# Sequence edits at the interface of a minibinder and a bacterial methyltransferase domain

The target is a bacterial methyltransferase domain-containing protein: MFLSSTSRWKTYPITAAISTNRSHFPIKASIATISIEVAEHIEHHQNYFSEIFRVLKPGGRAIFSTPNIQGLGSRMHYLLHGTTDGARRPFDPKKVSGLQHVNRLGVQHFQYYIHHNGGQIRSLATNHLRASSLIFAPLVPLLAATMWMRGLGKKARSQRDRYQEHCRWHLSTPALFGRILFVIAEKNPA

The starting minibinder has 93 residues: GDVDYIFPFHGDPDDDDDDDIDAFMKIVAEATGFVSDALKAMLKTARDIVKEAMKNGDDFSIEIFFYEEDGDTMVAQIVIVADGEVFTLRAKL

A model of the two together, with the target as the first chain:
């Protein structure tokens, strides 16, 4: 009875799939990879993202989906309750984490891991807009003003570009109001 | 419940609801340029496998790969790992 069965989830989704079907995953052969509802269950994100980008061709695209923790409704829930929507109940540490969202991530986390592994975010998308987030839409002008002002006065172009990119993604309709966040990334050219 | 969003294609098998799959197909088409009845059929099969796995446990992952074979033939491959078993769906687009 090895509680080490929980370690299956640290490297499991992409690594297990690739190693089980190696003859179907030639190195740098994929023009697109889609990972659906996986990242929030992964304890070791760098390994996960590195494997996805390893199998992509230069210029290839990766699509990730995860529950949106950055919607305005989710932010309000966090303000009031100290947890994100999908963690309303206490975790059960005796269960494997496959249905428990133990390592949630937002756009900044995707930006970090995607960039760190040689890619860029191209776009965000969502399947549905949530009413519990839409009711807070009047706050968006304030959020936009405060986020944009954080980039003012940055003299280095790379710093200004990072703050502009932050605003682009965090003020987008999928990030503010979406139920499921889809992140479309592209692997840098060779 | 709190975990019913693990797979966005999750539908009631009695209702045969394809709206989630159609929404996903639009996202894939925008990101990759592919629109394929074969991919849609594969996603329906993947949904059924995941639904069955969720009834018996909570251990699954799903990954989809698009790649070329033989120079010009585009292939979609869906790899589902559920409850320690591996399911592979593969079709030429």
């Amino acid at each position: 009875m090895f509680l080490s069965s929980t370690s299956r989830w640290k490297t499991y989704p992409i690594t297990a799939a690739i190693s089980t079907n190696r003859s179907h995953f030639p190195i740098k052969a994929s023009i697109a990879t889609i990972s659906i509802e996986v990242a929030e269950h992964i304890e070791h994100h760098q390994n996960y993202f590195s494997e996805i980008f390893r199998v992509l061709k230069p210029g290839g695209r990766a699509i990730f989906s995860t529950p949106n923790i950055q919607g305005l409704g989710s932010r309000m829930h966090y303000l009031l309750h100290g947890t994100t929507d999908g963690a309303r109940r206490p975790f059960d540490p005796k269960k494997v984490s496959g249905l428990q969202h133990v390592n949630r991530l937002g756009v900044q986390h995707f930006q970090y891991y995607i960039h760190h592994n040689g890619g860029q975010i191209r776009s965000l998308a969502t399947n549905h807009l949530r009413a519990s987030s839409l009711i807070f839409a009047p706050l968006v002008p304030l959020l936009a003003a405060t986020m944009w002002m954080r980039g003012l006065g940055k003299k280095a172009r790379s710093q200004r570009d990072r703050y502009q990119e932050h605003c682009r993604w965090h003020l987008s309709t999928p990030a503010l109001f979406g139920r499921i966040l889809f992140v479309i990334a592209e692997k840098n050219p060779a | 419940g709190d975990v019913d969003y693990i797979f966005p294609f999750h539908g009631d098998p009695d209702d045969d609801d394809d709206d989630d799959i159609d929404a996903f197909m639009k996202i894939v088409a925008e990101a990759t340029g592919f629109v394929s009845d074969a991919l849609k059929a594969m996603l329906k099969t993947a949904r059924d496998i995941v639904k069955e796995a969720m009834k018996n446990g909570d251990d699954f992952s799903i990954e989809i790969f698009f790649y070329e074979e033989d120079g010009d033939t585009m292939v979609a491959q869906i790899v589902i790992v559920a409850d320690g078993e591996v399911f592979t769906l593969r079709a030429k687009l």

The site centres on a target strand running from Ile31 to Ile36. The binder's first strand pairs with it through backbone hydrogen bonds, while its first helix covers a hydrophobic patch that includes target Ile34, Ile36, Ile63, Phe182 and Ile184. All structures and binding outcomes here are computed rather than measured. Each design is compared with its parent, the best design up to that point.

## Isoleucine 6 to tyrosine, isoleucine 64 to glutamine, phenylalanine 66 to valine

Relative to the parent, these edits are predicted to strongly disfavor complex formation. Binder Ile64 and Phe66 originally pair with the target strand and cover its Ile34, whereas binder Ile6 only grazes the target. The variant cannot be placed reliably. Loss of hydrophobic cover is a plausible cause, though no single edit can be blamed.

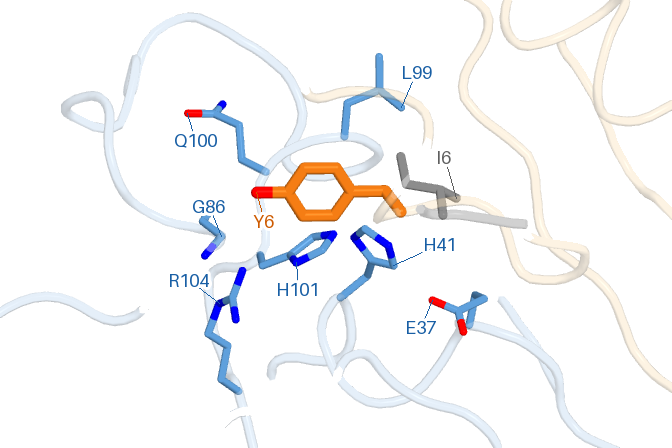
Isoleucine 6 to tyrosine is overlaid on the parent's pose near target Glu37 and Leu99, with the old side chain gray, the new orange and target residues blue. Each close-up shows one of several predicted models, with close polar atoms joined by dashes; the description keeps to bonds found in a majority of the models.

## Aspartate 2 to glutamine, phenylalanine 65 to serine, valine 81 to methionine

Following these edits, the target is expected to be bound worse than by the parent. Binder Phe65 rests against target Ile18, Phe25 and Thr33, while serine makes only glancing contacts. Binder positions 2 and 81 are marginal before and after, so the missing ring is the likeliest explanation.

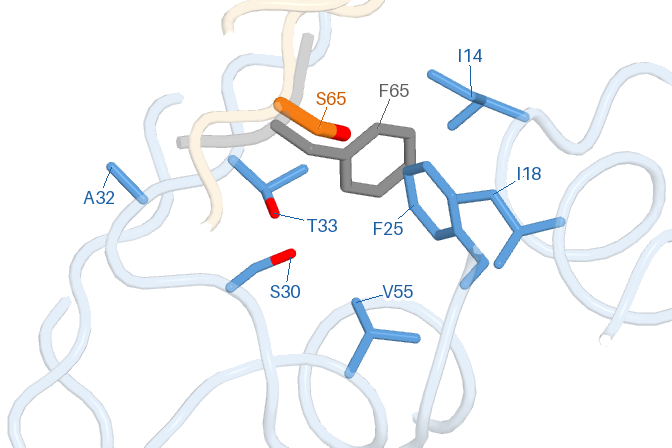
Phenylalanine 65 to serine is shown with target Ile18, Phe25 and Thr33.

## Phenylalanine 60 to lysine

For the phenylalanine 60 to lysine variant, predicted binding persists essentially unchanged. The phenylalanine has no stable contact to lose, and lysine merely brushes target Glu37, His41 and Leu99. The parent is retained.

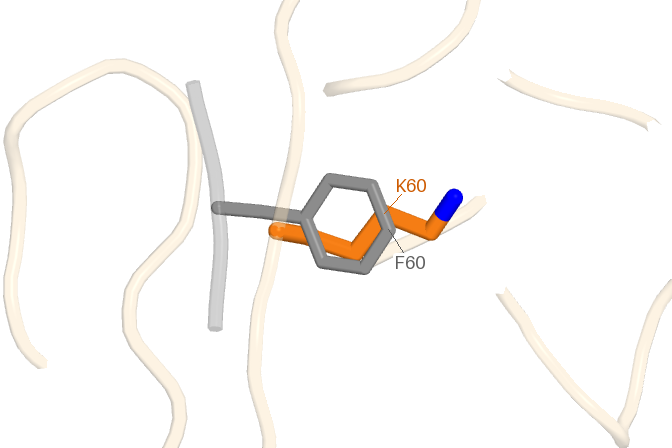
Phenylalanine 60 to lysine is shown with the parent overlaid on the new pose.

## Alanine 31 to aspartate, aspartate 59 to leucine, phenylalanine 65 to glutamine

Edited in this way, the binder is predicted to bind less strongly. Binder Ala31 fits against target Ile63 and Ile184, a nonpolar setting that probably suits aspartate poorly. Both this fit and the packing of binder Phe65 loosen as the pose shifts, although the new Leu59 reaches target His41 and Gly98.

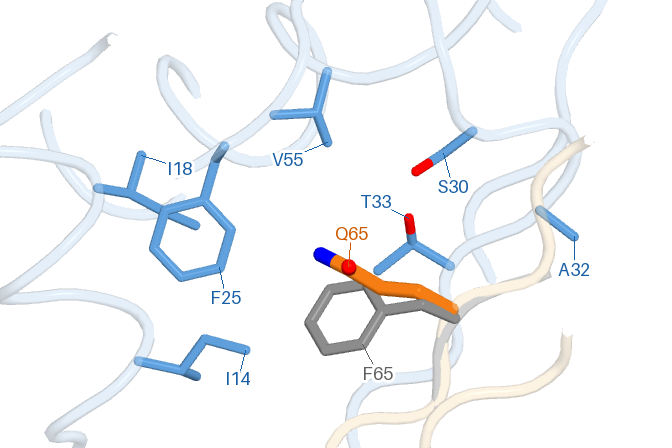
Phenylalanine 65 to glutamine is shown with target Ile18, Phe25 and Thr33.

## Isoleucine 27 to arginine, aspartate 59 to glutamate, tyrosine 67 to phenylalanine

As modelled, this variant binds about as strongly as the parent, which is kept. In a shifted pose, binder Arg27 gives up isoleucine's contacts with target Ala125 and Phe182. Binder Glu59 hydrogen-bonds to target His101, and binder Phe67 meets target Phe25, so gains may offset losses.

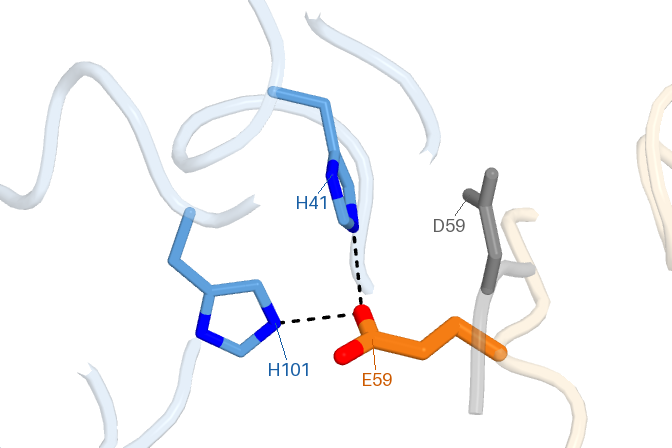
Aspartate 59 to glutamate is shown in the new pose with target His41 and His101.

## Isoleucine 27 to valine

Isoleucine 27 to valine leaves computed binding flat and is not adopted. The shorter side chain trades target Ala125 and Phe182 for target Ile63, apparently an even exchange within the hydrophobic patch.

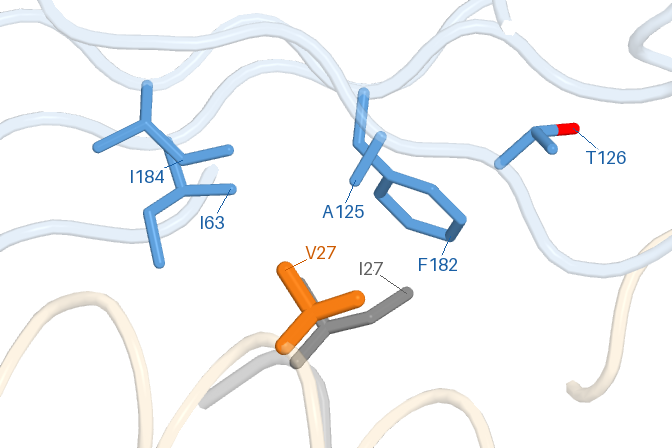
Isoleucine 27 to valine is shown with target Ile63, Ala125 and Phe182.

## Isoleucine 6 to aspartate

Relative to the parent, isoleucine 6 to aspartate is predicted to favor complex formation. Isoleucine only skims target Glu37, while aspartate also approaches target Arg179 and Ile180. Attraction to the arginine may explain the gain, although the contacts are light and binder Glu68 loses its salt bridge to target Lys57. This design becomes the parent.

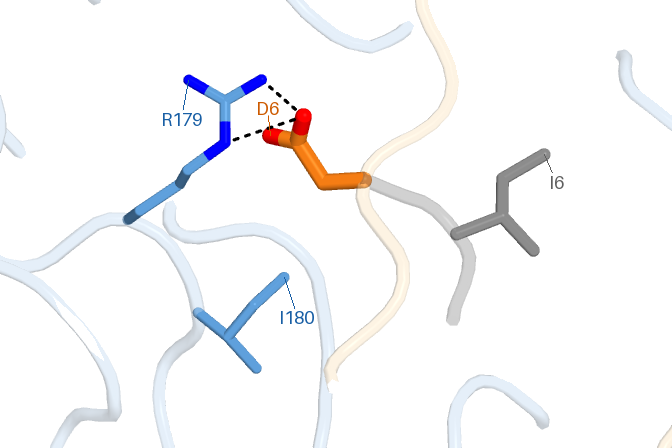
Isoleucine 6 to aspartate is shown in the new pose with target Arg179 and Ile180.

## Phenylalanine 7 to asparagine

Following phenylalanine 7 to asparagine, the target is expected to be bound about as well as before. The ring's contact with target Glu37 disappears, but binder Phe60 and Ser61 engage that residue instead, perhaps compensating. The parent stands.

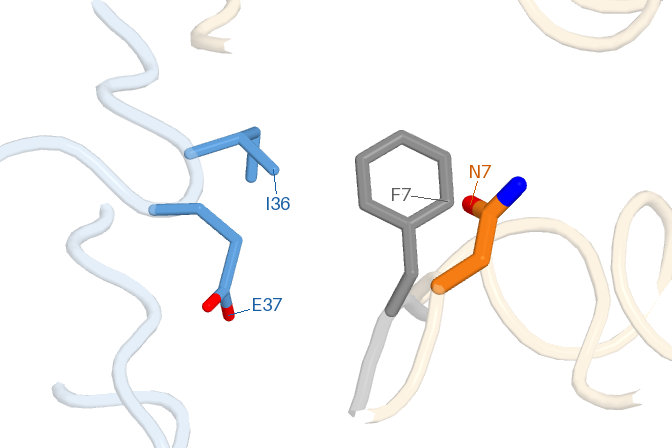
Phenylalanine 7 to asparagine is shown with target Ile36 and Glu37.

## Isoleucine 62 to valine

For the isoleucine 62 to valine variant, modelled binding is about the same, and the parent stays. Both residues are branched hydrophobes suited to a strand, and both meet target Ile36 through packing and backbone hydrogen bonding.

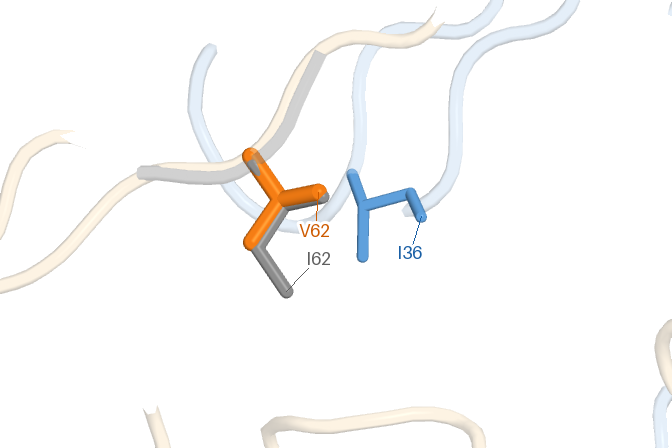
Isoleucine 62 to valine is shown with target Ile36.

## Valine 3 to aspartate, valine 28 to isoleucine, isoleucine 62 to valine

With these edits, the binder is predicted to bind about as strongly as the parent. Binder positions 28 and 62 remain against target Ile34 and Ile36 respectively, and position 3 loses only a faint contact with target Arg89. The design is set aside.

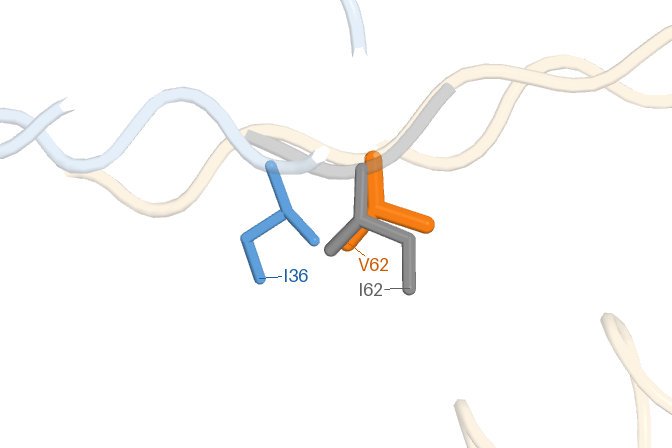
Isoleucine 62 to valine, within the combined variant, is shown with target Ile36.

## Glycine 1 to methionine, aspartate 4 to tyrosine, isoleucine 27 to valine

As modelled, this variant binds less strongly than the parent. Binder Asp4 forms a salt bridge with target Arg179 that tyrosine cannot replace. The pose moves, and binder Pro8 and Phe9 leave target Ile36. Since Val27 alone is neutral in the starting binder and position 1 stays peripheral, suspicion falls on the lost charge.

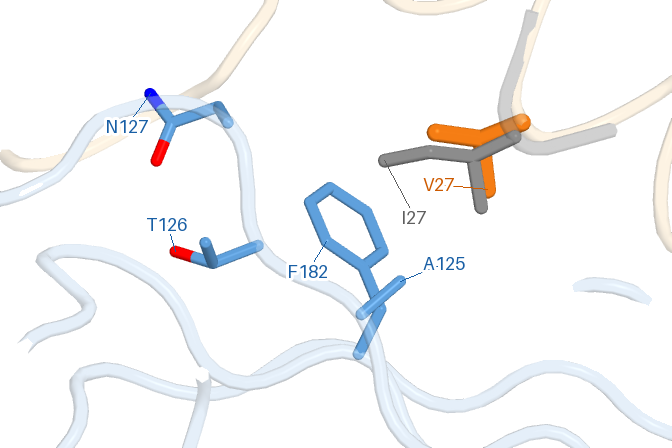
Isoleucine 27 to valine is shown with target Ala125, Asn127 and Phe182.

## Phenylalanine 34 to histidine

Phenylalanine 34 to histidine brings computed binding down. The phenylalanine lies against target Ile31, whereas the more polar histidine finds no lasting partner. The pose shifts and binder Pro8 and Phe9 again leave target Ile36, suggesting that the hydrophobic ring helps to seat this parent.

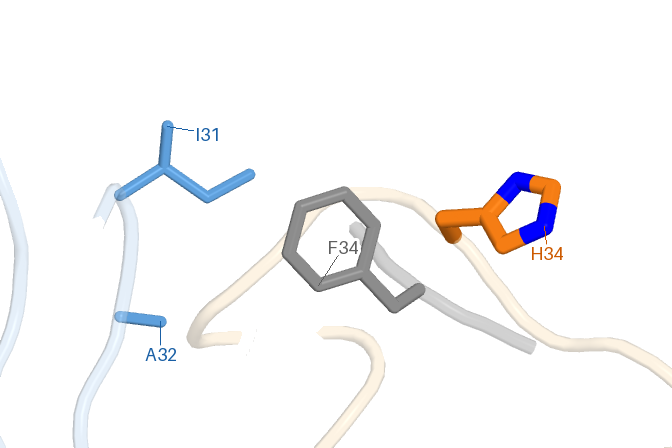
Phenylalanine 34 to histidine is shown with target Ile31 and Ala32.

## Phenylalanine 7 to asparagine, phenylalanine 24 to leucine, valine 28 to isoleucine

Relative to the parent, these edits are predicted to favor complex formation, and all are carried forward. Binder Leu24 keeps target Ile36 and Phe182 but releases target Ile34, which binder Ile28 still covers. Binder Asn7 retains contact with target Glu37, and binder Ala23 now reaches target Asn127.

The edits at 7 and 28 have each appeared in a neutral design, which points to Leu24 or to the combination. A smaller residue beside a larger one may let the helix settle better.

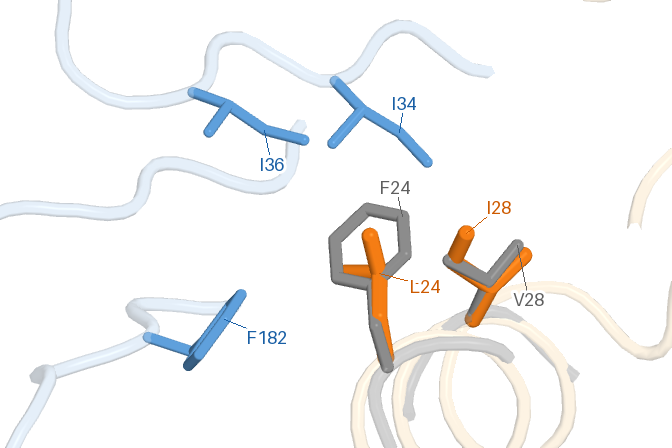
Phenylalanine 24 to leucine and valine 28 to isoleucine are shown with target Ile34, Ile36 and Phe182.

## Valine 3 to aspartate, proline 8 to isoleucine, glutamate 63 to histidine

Following these edits, the target is expected to be bound better, and this design becomes the parent. Binder His63 keeps glutamate's hydrogen bond to target Ser35, exchanging contact with target Ile18 and a salt bridge to Arg22 for packing against target Ile14, Phe25 and Val38. Binder Ile8 trades target Ile36 for Asn127, while binder Asp3 makes no stable contact.

The backbones of binder Asn7 and His10 now hydrogen-bond to target Arg179, possibly because removing proline frees the loop. The individual contributions remain unresolved.

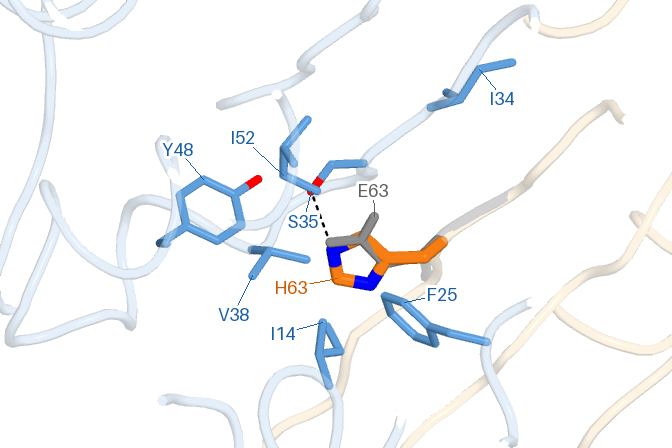
Glutamate 63 to histidine is shown with target Ile14, Phe25, Ser35 and Val38.

## Glutamate 30 to aspartate, serine 61 to alanine, methionine 74 to tryptophan

For this variant, predicted binding persists much as before, and the parent is kept. Each binder position retains its partner, which may explain why: 30 grazes target Arg61, 61 sits against target Val38, and 74 against target Ile31.

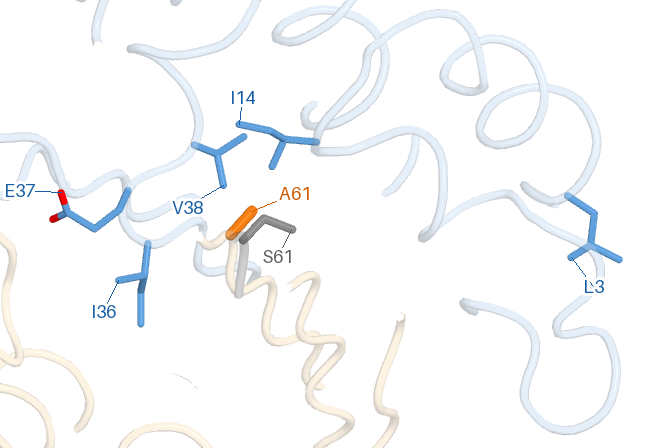
Serine 61 to alanine is shown with target Glu37 and Val38.

## Isoleucine 8 to proline, isoleucine 27 to phenylalanine, histidine 63 to aspartate

So edited, the binder is predicted to bind far less strongly. Binder Asp63 holds target Ser35 but loses histidine's hydrophobic neighbours. Binder Pro8 packs only against target Ile36, and binder Asp4 loses its salt bridge to target Arg89. Binder Phe27 reaches target Ile63, Phe182 and Ile184, but whether it helps or harms is unclear. Simultaneous losses in loop and strand plausibly explain the fall.

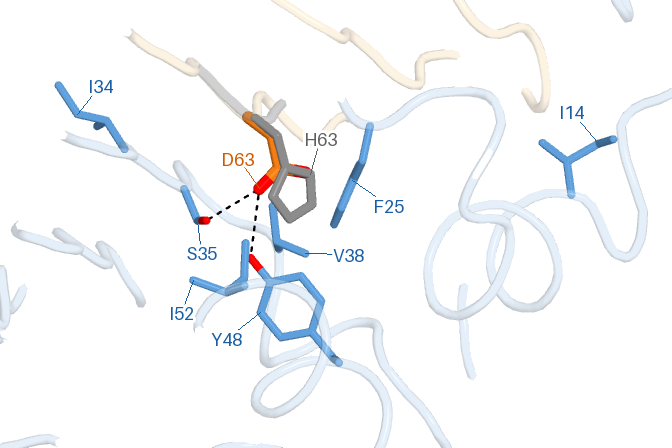
Histidine 63 to aspartate is shown with target Ile14, Phe25, Ser35 and Val38.

## The resulting design and the preferences of the site

The best design carries Asp3, Asp6, Asn7, Ile8, Leu24, Ile28 and His63. Its interface is confidently modelled, and its predicted binding is far better than that of the starting design.

Its sequence is: GDDDYDNIFHGDPDDDDDDDIDALMKIIAEATGFVSDALKAMLKTARDIVKEAMKNGDDFSIHIFFYEEDGDTMVAQIVIVADGEVFTLRAKL

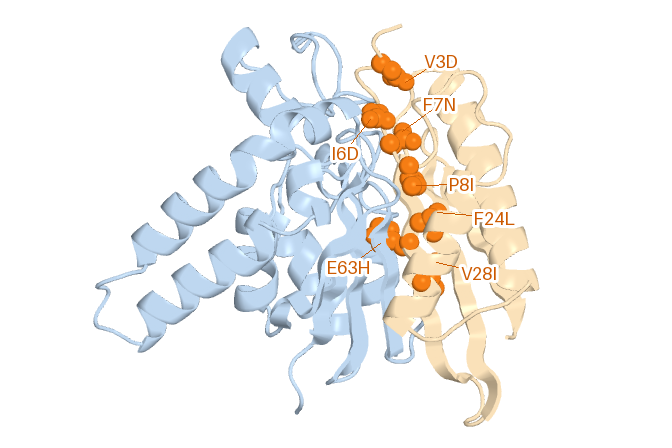
The final complex is shown with the target pale blue, the binder pale orange and the changed side chains as orange spheres.

The predictions favor a binder strand that pairs with target Ile31 to Ile36, with hydrophobic side chains at binder positions 62, 64 and 66. Isoleucine and valine serve equally at 62. On the strand's other face, the favored arrangement places binder His63 and Phe65 against target Phe25. In the helix, aliphatic residues at 24, 27 and 28 and alanine at 31 suit the hydrophobic patch. In the N-terminal loop, isoleucine at 8 supplies packing, while aspartates at 4 and 6 form salt bridges, the first with target Arg89 and the second with target Arg130 and Arg179.

The predictions disfavor histidine in place of binder Phe34, at least in the parent tested. On the less certain evidence of combined edits, they also argue against removing the charge at binder position 4, placing aspartate at 31 or 63, restoring proline at 8, or making positions 64 to 66 smaller or polar.